# Designing a minibinder for an OmpA-like domain

The target is an OmpA-like domain-containing protein from Algimonas.

Target sequence: MRKFATLSTLALGVSLSACASMDRPQETIVTNANCEAQAMAVFFNTGSATLDKDADATLDMVSKAYDGCDLFQIEVVGYADSVGASASNLDLSERRANMVLEELNDRGVTADRVNIVPMGERTILDDEEPDAFERRAVLTLLPTMK

Starting binder: MFLVKFTENLDGKEMKFYAVMSEERVERFINDPNYSESDSTIETSDGREYPVVKFYLDDGRELRLKIIEFFDPR

In silico complex, binder last:
Amino acid sequence: MRKFATLSTLALGVSLSACASMDRPQETIVTNANCEAQAMAVFFNTGSATLDKDADATLDMVSKAYDGCDLFQIEVVGYADSVGASASNLDLSERRANMVLEELNDRGVTADRVNIVPMGERTILDDEEPDAFERRAVLTLLPTMK
Amino acid sequence: MFLVKFTENLDGKEMKFYAVMSEERVERFINDPNYSESDSTIETSDGREYPVVKFYLDDGRELRLKIIEFFDPR
């Protein structure tokens, strides 16, 4: 009930035309024929650096999209939400970024340069709230332009 | 599964990134109690329509979640 009602509400709330337009929105992001730079995110459960099936699917898409592309740099920025101690959140964010890089390497996605950036909680935010969006790692893939 | 584009606006800075997400995870974002307001719209580009959900976060961020593609994970 909840899953169907929520997705139906989203689809109905935005337009009936959305259902008619579900064919093929953007194939270039999936194939990345021009080897363009992209930023991708994977999300985590609270306190976890373990990749789930959604994260696996994201990294599988990255592997397919960059097949045949030479990568100059892979950057992975890890985050944690603002709940908990800053030192623990810094460590968690580092583990998240390292896990993403490890799983990319296992899929054969490598680059000349690798940059791991553990951000911890984003201290420029003015509250201390749980936030599923902040439980992420963002990877940026920079292809070689030759 | 969905291919989703996020746009995050914080203090005039905009970040864009993609993720592949299950229906359950999209629903968790849409229903997250930390999000105070959400609007559902349709964006049209190149004759295609994309559902967009927009959130205002309690810390002043504006988040947009745009559904690019539906696909079977096989």
């Amino acid at each position: 009930m909840r899953k169907f009602a929520t997705l139906s509400t989203l689809a109905l709330g935005v337009s009936l035309s959305a259902c008619a337009s579900m064919d093929r929105p953007q194939e270039t992001i999936v194939t990345n024929a021009n080897c363009e730079a992209q930023a991708m995110a994977v999300f985590f459960n609270t306190g976890s650096a373990t990749l789930d099936k959604d994260a696996d699917a994201t990294l599988d898409m990255v592997s397919k999209a960059y097949d045949g592309c030479d990568l100059f740099q892979i950057e992975v920025v890890g985050y944690a939400d603002s709940v908990g101690a800053s030192a623990s959140n810094l460590d968690l964010s580092e583990r998240r970024a390292n896990m993403v890089l490890e799983e990319l390497n296992d899929r054969g996605v490598t680059a000349d340069r690798v940059n791991i950036v553990p951000m911890g909680e984003r201290t420029i935010l003015d509250d201390e709230e749980p936030d599923a969006f902040e439980r992420r790692a963002v990877l940026t893939l920079l292809p070689t332009m030759k | 599964m969905f291919l989703v584009k996020f746009t995050e606006n914080l203090d005039g800075k905009e970040m864009k990134f993609y993720a592949v997400m299950s229906e359950e995870r999209v629903e968790r974002f849409i229903n997250d109690p930390n999000y105070s307001e959400s609007d559902s719209t349709i964006e049209t580009s190149d004759g295609r329509e994309y559902p967009v959900v927009k959130f205002y976060l309690d810390d002043g961020r504006e988040l947009r979640l745009k559904i690019i593609e539906f696909f079977d994970p096989r």

Every structure and outcome below is a computer prediction of the interface, and none has been measured in a laboratory.

## The binder's helix and the loop after it

Mutant 1 changes the starting binder from N to D at position 31 and from N to F at position 34. The predicted effect on affinity is detrimental. Position 31, in the helix, has no lasting target contact in either form. In the following loop, N34 hydrogen-bonds to the backbone of target P130, whereas F34 rests against target E129 in a shifted pose. A phenyl ring cannot replace that hydrogen bond, which may explain the loss. The starting binder remains the working design.

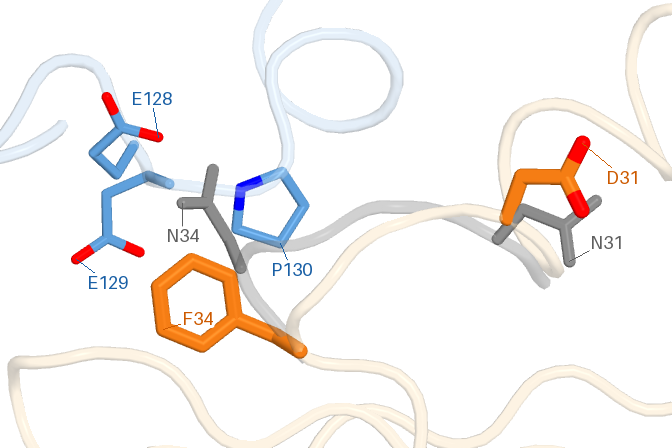
N to F at position 34 and N to D at position 31 near target E128, E129 and P130, with the earlier binder overlaid on the new pose, old side chains in gray, new ones in orange and target residues in blue. These views use one predicted model apiece and draw its polar contacts as dashes; the discussion ignores those that don't recur across predictions.

Mutant 2 makes two helix substitutions, R to K at position 25 and E to A at position 27. It is predicted to bind the target better than the working design does. K25 keeps the salt bridges that R25 makes with target D52 and D54, but leans on D54 instead of target F43. The binder shifts, and its F17 now reaches F43. E27 only grazes the target, and A27 makes no stable contact. A positive charge suits this acidic pair, although the contacts do not show which substitution brings the gain. Both are carried into the new working design.

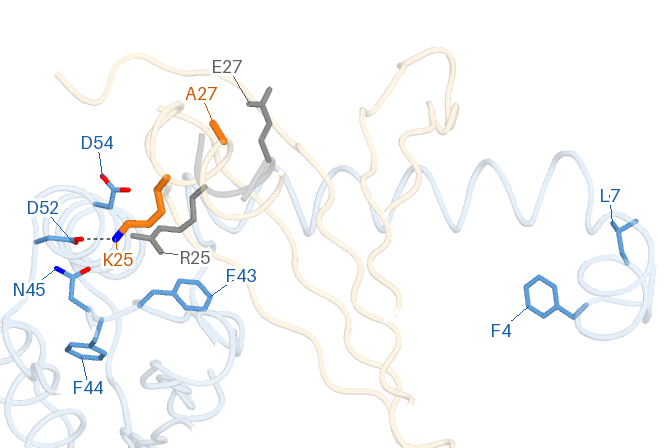
R to K at position 25 and E to A at position 27, with target residues including L7, F43, D52 and D54.

## The first strand and the surrounding loops

Mutant 3 combines E to F at position 8 with Y to W at position 50. The verdict is a predicted loss. E8, on the binder's first strand, forms a salt bridge with target R122 and lies against target F133, though it is also near the like charge of target E134. F8 trades these for contact with target I124, while position 50 has no steady partner before or after. In the altered pose, binder F17 leaves target F43, R136 and V138. The new hydrophobic contact may be poor compensation for the salt bridge, and the pair is dropped.

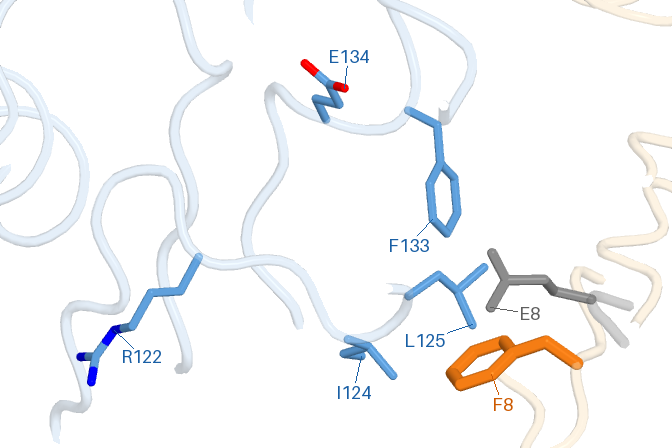
E to F at position 8, with target R122, I124, L125, F133 and E134.

Mutant 4 carries E to R at position 8 and K to E at position 66. The expected effect on affinity is unfavorable. Reversing the charge at position 8 removes the bridge to target R122 and places R8 near target R136, another positive residue. Position 66 engages the target in neither form. The binder moves, and its F17 again loses target F43 and R136. An acid appears better matched to these arginines, so the working design stands.

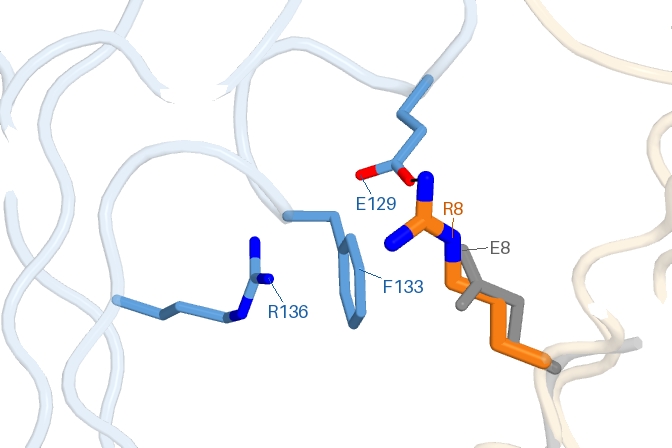
E to R at position 8 near target E129, F133 and R136, with the earlier binder overlaid on the new pose.

Mutant 5 introduces K to Q at position 5 and Y to M at position 35. Following these substitutions, binding is predicted to be weaker than with the working design. Position 5 has no consistent target contact either way. The binder's loop residue Y35 hydrogen-bonds to target D131 and to the backbone of target A132 and F133, but M35 merely lies against D131. Methionine has no hydroxyl group, and the lost hydrogen bonds are a plausible cause, even though the shifted pose gains contacts elsewhere. Neither substitution is kept.

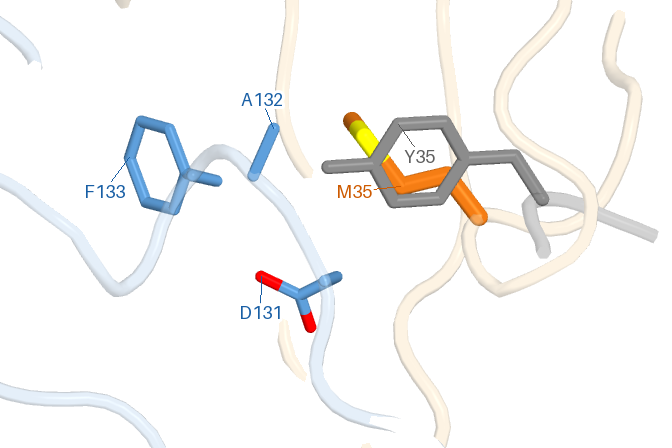
Y to M at position 35, with target D131, A132 and F133.

Mutant 6 alters two binder loops, with D to G at position 32 and D to Y at position 59. The verdict is a large predicted loss. D32 just brushes target A132, while D59 sits against target L125 and near the negative charges of target D127 and D131. Neither replacement holds a target contact. Removing an acid here might seem helpful, but the pose changes and binder E8 loses its bridge to target R122. A flexible glycine or a bulky tyrosine could unsettle these loops, though the contacts cannot tell us which. The mutant is discarded.

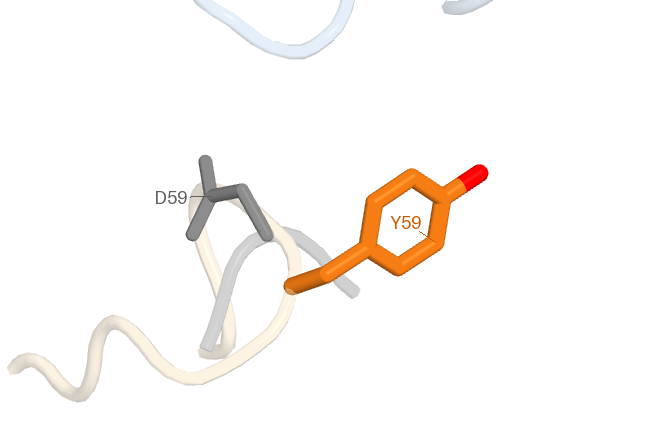
D to Y at position 59, with the earlier binder overlaid on the new pose and no target residue near enough to draw.

Mutant 7 pairs E to S at position 8 with K to D at position 16. Its modelled effect on affinity is detrimental. S8 is short and neutral, and keeps neither the salt bridge to target R122 nor the contact with target F133. Position 16 only skims target A39 with either side chain. As the binder shifts, its F17 loses target F43 and R136. The missing acid is again a likely contributor, and the working design is unchanged.

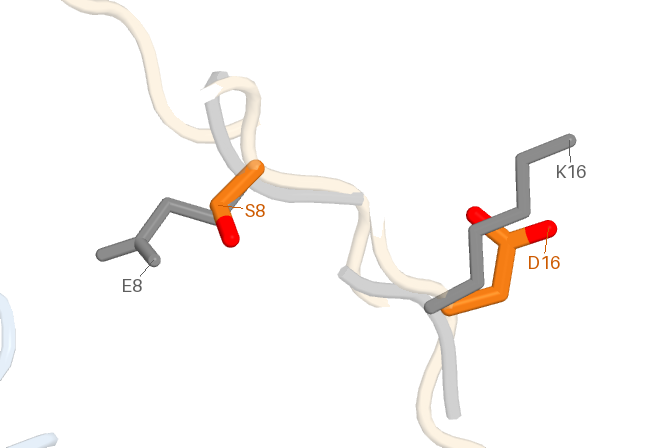
E to S at position 8 and K to D at position 16, with the earlier binder overlaid on the new pose and no target residue within drawing range.

## Around the target's F43 and F133

Mutant 8 makes F to I at position 29 and L to F at position 57. The target is predicted to be bound about as well as by the working design. From the binder's helix, F29 spans target F43, A132 and F133, while the smaller I29 reaches only F133. On the fourth strand, L57 has no regular partner, but F57 meets target F133. The pose adjusts, and one ring's gain may offset the other's loss. The pair is not adopted.

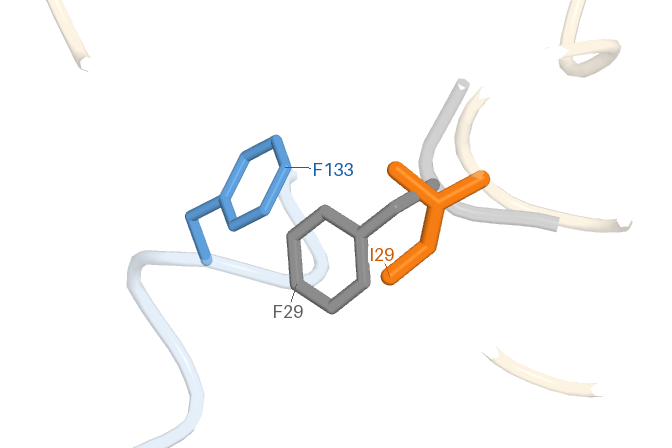
F to I at position 29 beside target F133, with the earlier binder overlaid on the new pose.

Mutant 9 contains F to N at position 6 and R to F at position 61. The predicted verdict is a severe loss. In the working design, F6 covers target F43 and F133, while R61 lies against target L125 and forms salt bridges with target D131 and E134. The mutant yields no reliable bound arrangement, so its contacts cannot be described. It gives up an aromatic ring at a hydrophobic patch and a positive charge at an acidic one, and either could be responsible. Both original residues stay.

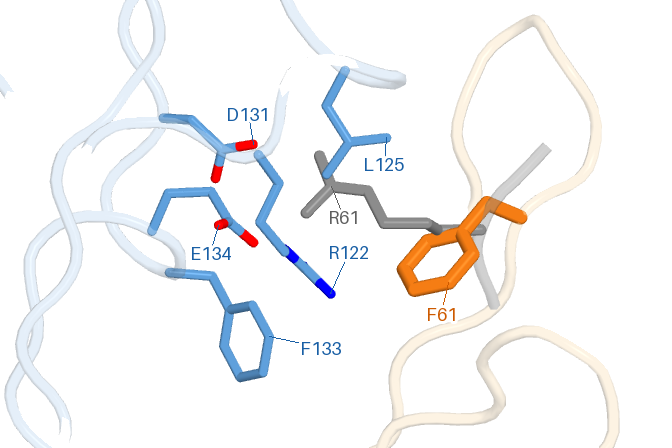
R to F at position 61, with the mutant overlaid on the earlier design's pose near target R122, L125, D131, F133 and E134.

Mutant 10 has F to W at position 29 and P to E at position 73. The computed effect on affinity is adverse. W29 touches the same target residues as F29, namely F43, A132 and F133. Near the binder's C terminus, position 73 exchanges a glancing contact with target K64 for one with target K53. The pose shifts and binder Y35 loses its hydrogen bond to the target F133 backbone. The larger ring may crowd the site, but the contacts explain little, and the mutant is set aside.

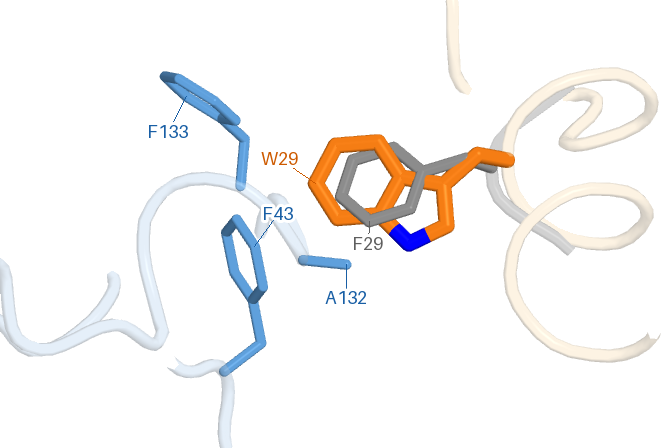
F to W at position 29 with target F43, A132 and F133, the earlier binder being overlaid on the new pose.

Mutant 11 combines E to Y at position 8 with L to V at position 63. With these substitutions, the target is expected to be held less tightly than by the working design. Y8 and V63 both preserve contact with target F133 in a shifted pose, but tyrosine cannot form the salt bridge to target R122. Aromatic, basic and small polar replacements for E8 have all accompanied predicted losses. That pattern suggests the negative charge matters, although each was tested with a second substitution. E8 and L63 are retained.

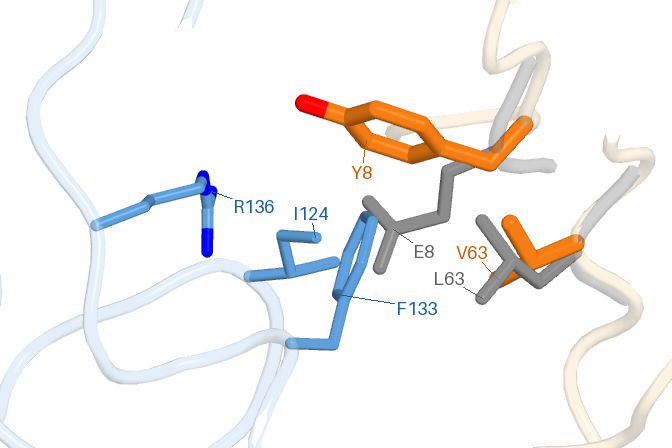
E to Y at position 8 and L to V at position 63 near target I124, F133 and R136, with the earlier binder overlaid on the new pose.

Mutant 12 makes M to I at position 21 and L to F at position 57. The verdict is a predicted gain. Position 21, on the second strand, only brushes target F43 and D54 in both forms. F57 again reaches target F133, this time with binder F29 still present. As the pose shifts, binder E8 adds a salt bridge to target R136 and L10 meets target I124, while F6 and E8 leave F133. The added aromatic contact is a reasonable explanation, but it cannot be separated from the effect of I21. This mutant becomes the working design.

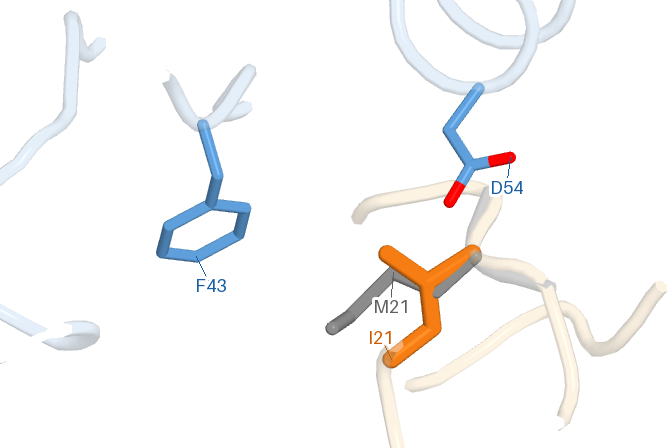
M to I at position 21 near target F43 and D54, with the earlier binder overlaid on the new pose.

## The paired strand and the charged patches

Mutant 13 introduces Y to F at position 18 and R to K at position 48. No appreciable effect on affinity is expected. Binder residue 18 pairs with a target strand through backbone hydrogen bonds to A39 and A41. F18 preserves these and the contact with target M40, losing only target I29. K48 gives up the contacts that R48 makes with target C19 and P25. Neither the tyrosine hydroxyl nor these peripheral contacts seem essential, and the working design stays as it is.

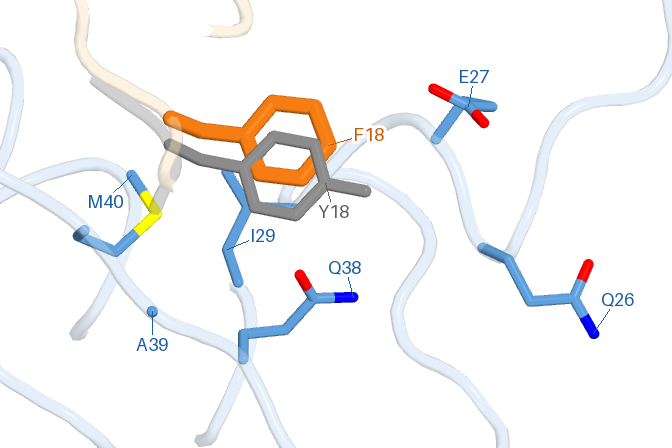
Y to F at position 18, with target residues including I29, Q38, A39 and M40.

Mutant 14 restores two starting residues, through K to R at position 25 and F to L at position 57. It is predicted to bind less well than the working design. R25 still bridges target D52 and D54 and regains target F43, but L57 no longer reaches target F133. Binder E8 also loses its bridge to target R136. The result supports keeping K25 and F57 together, without showing how much each contributes.

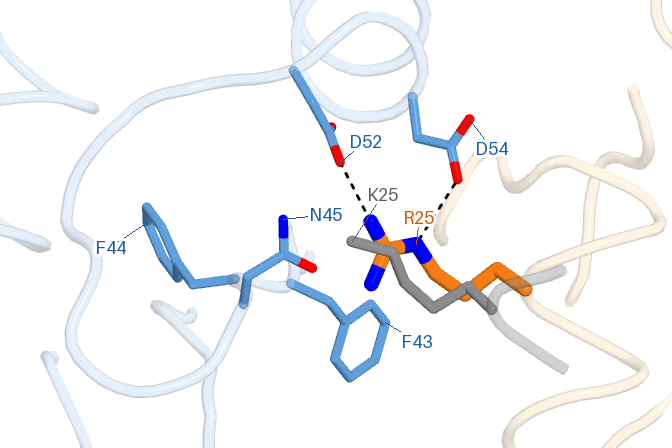
K to R at position 25, with target F43, F44, N45, D52 and D54.

Mutant 15 pairs Y to F at position 18 with D to N at position 59. The predicted verdict is neutral. F18 again maintains the backbone pairing and the contact with target M40. N59 removes a negative charge near target D127, but makes only faint contact with target L125, and binder E8 loses target R136. These changes may cancel. Because asparagine is tolerated, the large predicted loss in mutant 6 probably reflects more than removal of the charge at position 59. Neither substitution is carried forward.

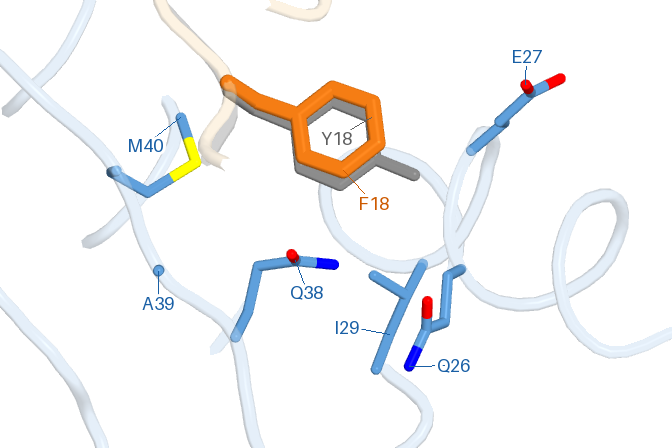
Y to F at position 18 beside target residues including E27, I29, A39 and M40.

Mutant 16 combines Y to F at position 18 with N to K at position 34. The predicted effect on affinity is beneficial. F18 keeps its backbone bonds to target A39 and A41 and its contact with M40. In the working design, N34 hydrogen-bonds to target D131. The longer, positive K34 forms a salt bridge with target D127 and lies along target D131 and F133, a good chemical match for this acidic loop. Since F18 appears in two neutral mutants, K34 is the likelier source of the gain, though it is not tested alone. Both substitutions are kept.

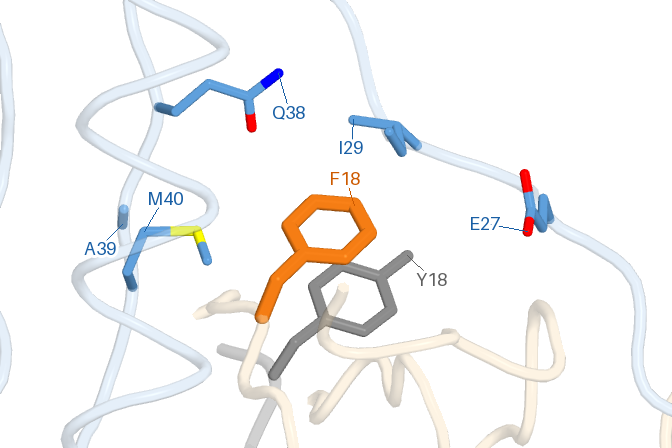
Y to F at position 18, with target E27, I29, Q38, A39 and M40.

## The complete interface

Mutant 16 is the best design overall. It is predicted to bind far better than the starting binder, with a confidently modelled interface, and differs from it by F18, I21, K25, A27, K34 and F57.

Final binder: MFLVKFTENLDGKEMKFFAVISEEKVARFINDPKYSESDSTIETSDGREYPVVKFYFDDGRELRLKIIEFFDPR

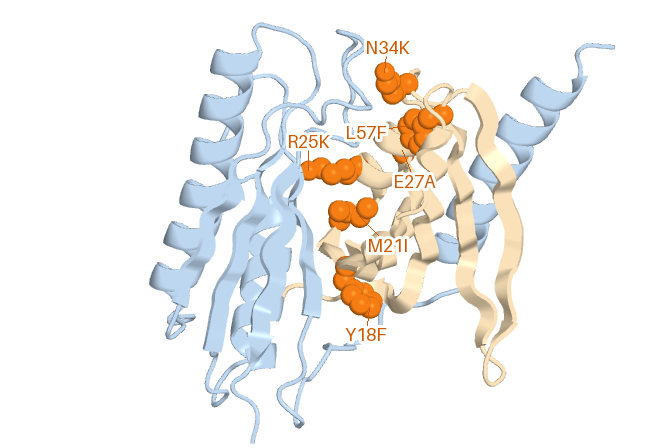
The whole final complex, with the target in pale blue, the binder in pale orange and side chains that differ from the start as orange spheres.

The predictions favor a binder that pairs its backbone with target A39 and A41 through position 18, where either F or Y serves. Hydrophobic side chains flank this pairing: binder F17 covers target A39 to A41, R136 and V138, while V20 meets target A57, T58 and M61. Those two binder positions are never varied, so their role is inferred from contacts alone. Aromatic rings suit target F43 and F133, with binder F6 on the former, F29 on both, and Y35, F55 and F57 on the latter.

Around these rings, the predictions favor complementary charges. Binder position 8 appears to need an acid for target R122 and R136. Positive side chains suit the acidic patches, with binder K25 facing target D52 and D54, K34 reaching D127, and R61 bridging D131 and E134.

The predictions argue against replacing E8, removing F6 and R61 together, or combining G32 with Y59. They also give reason for caution with W29, F34 and M35, although each is seen only alongside another substitution. Above all, they disfavor trading a salt bridge or hydrogen bond at the target's charged loops for hydrophobic bulk alone.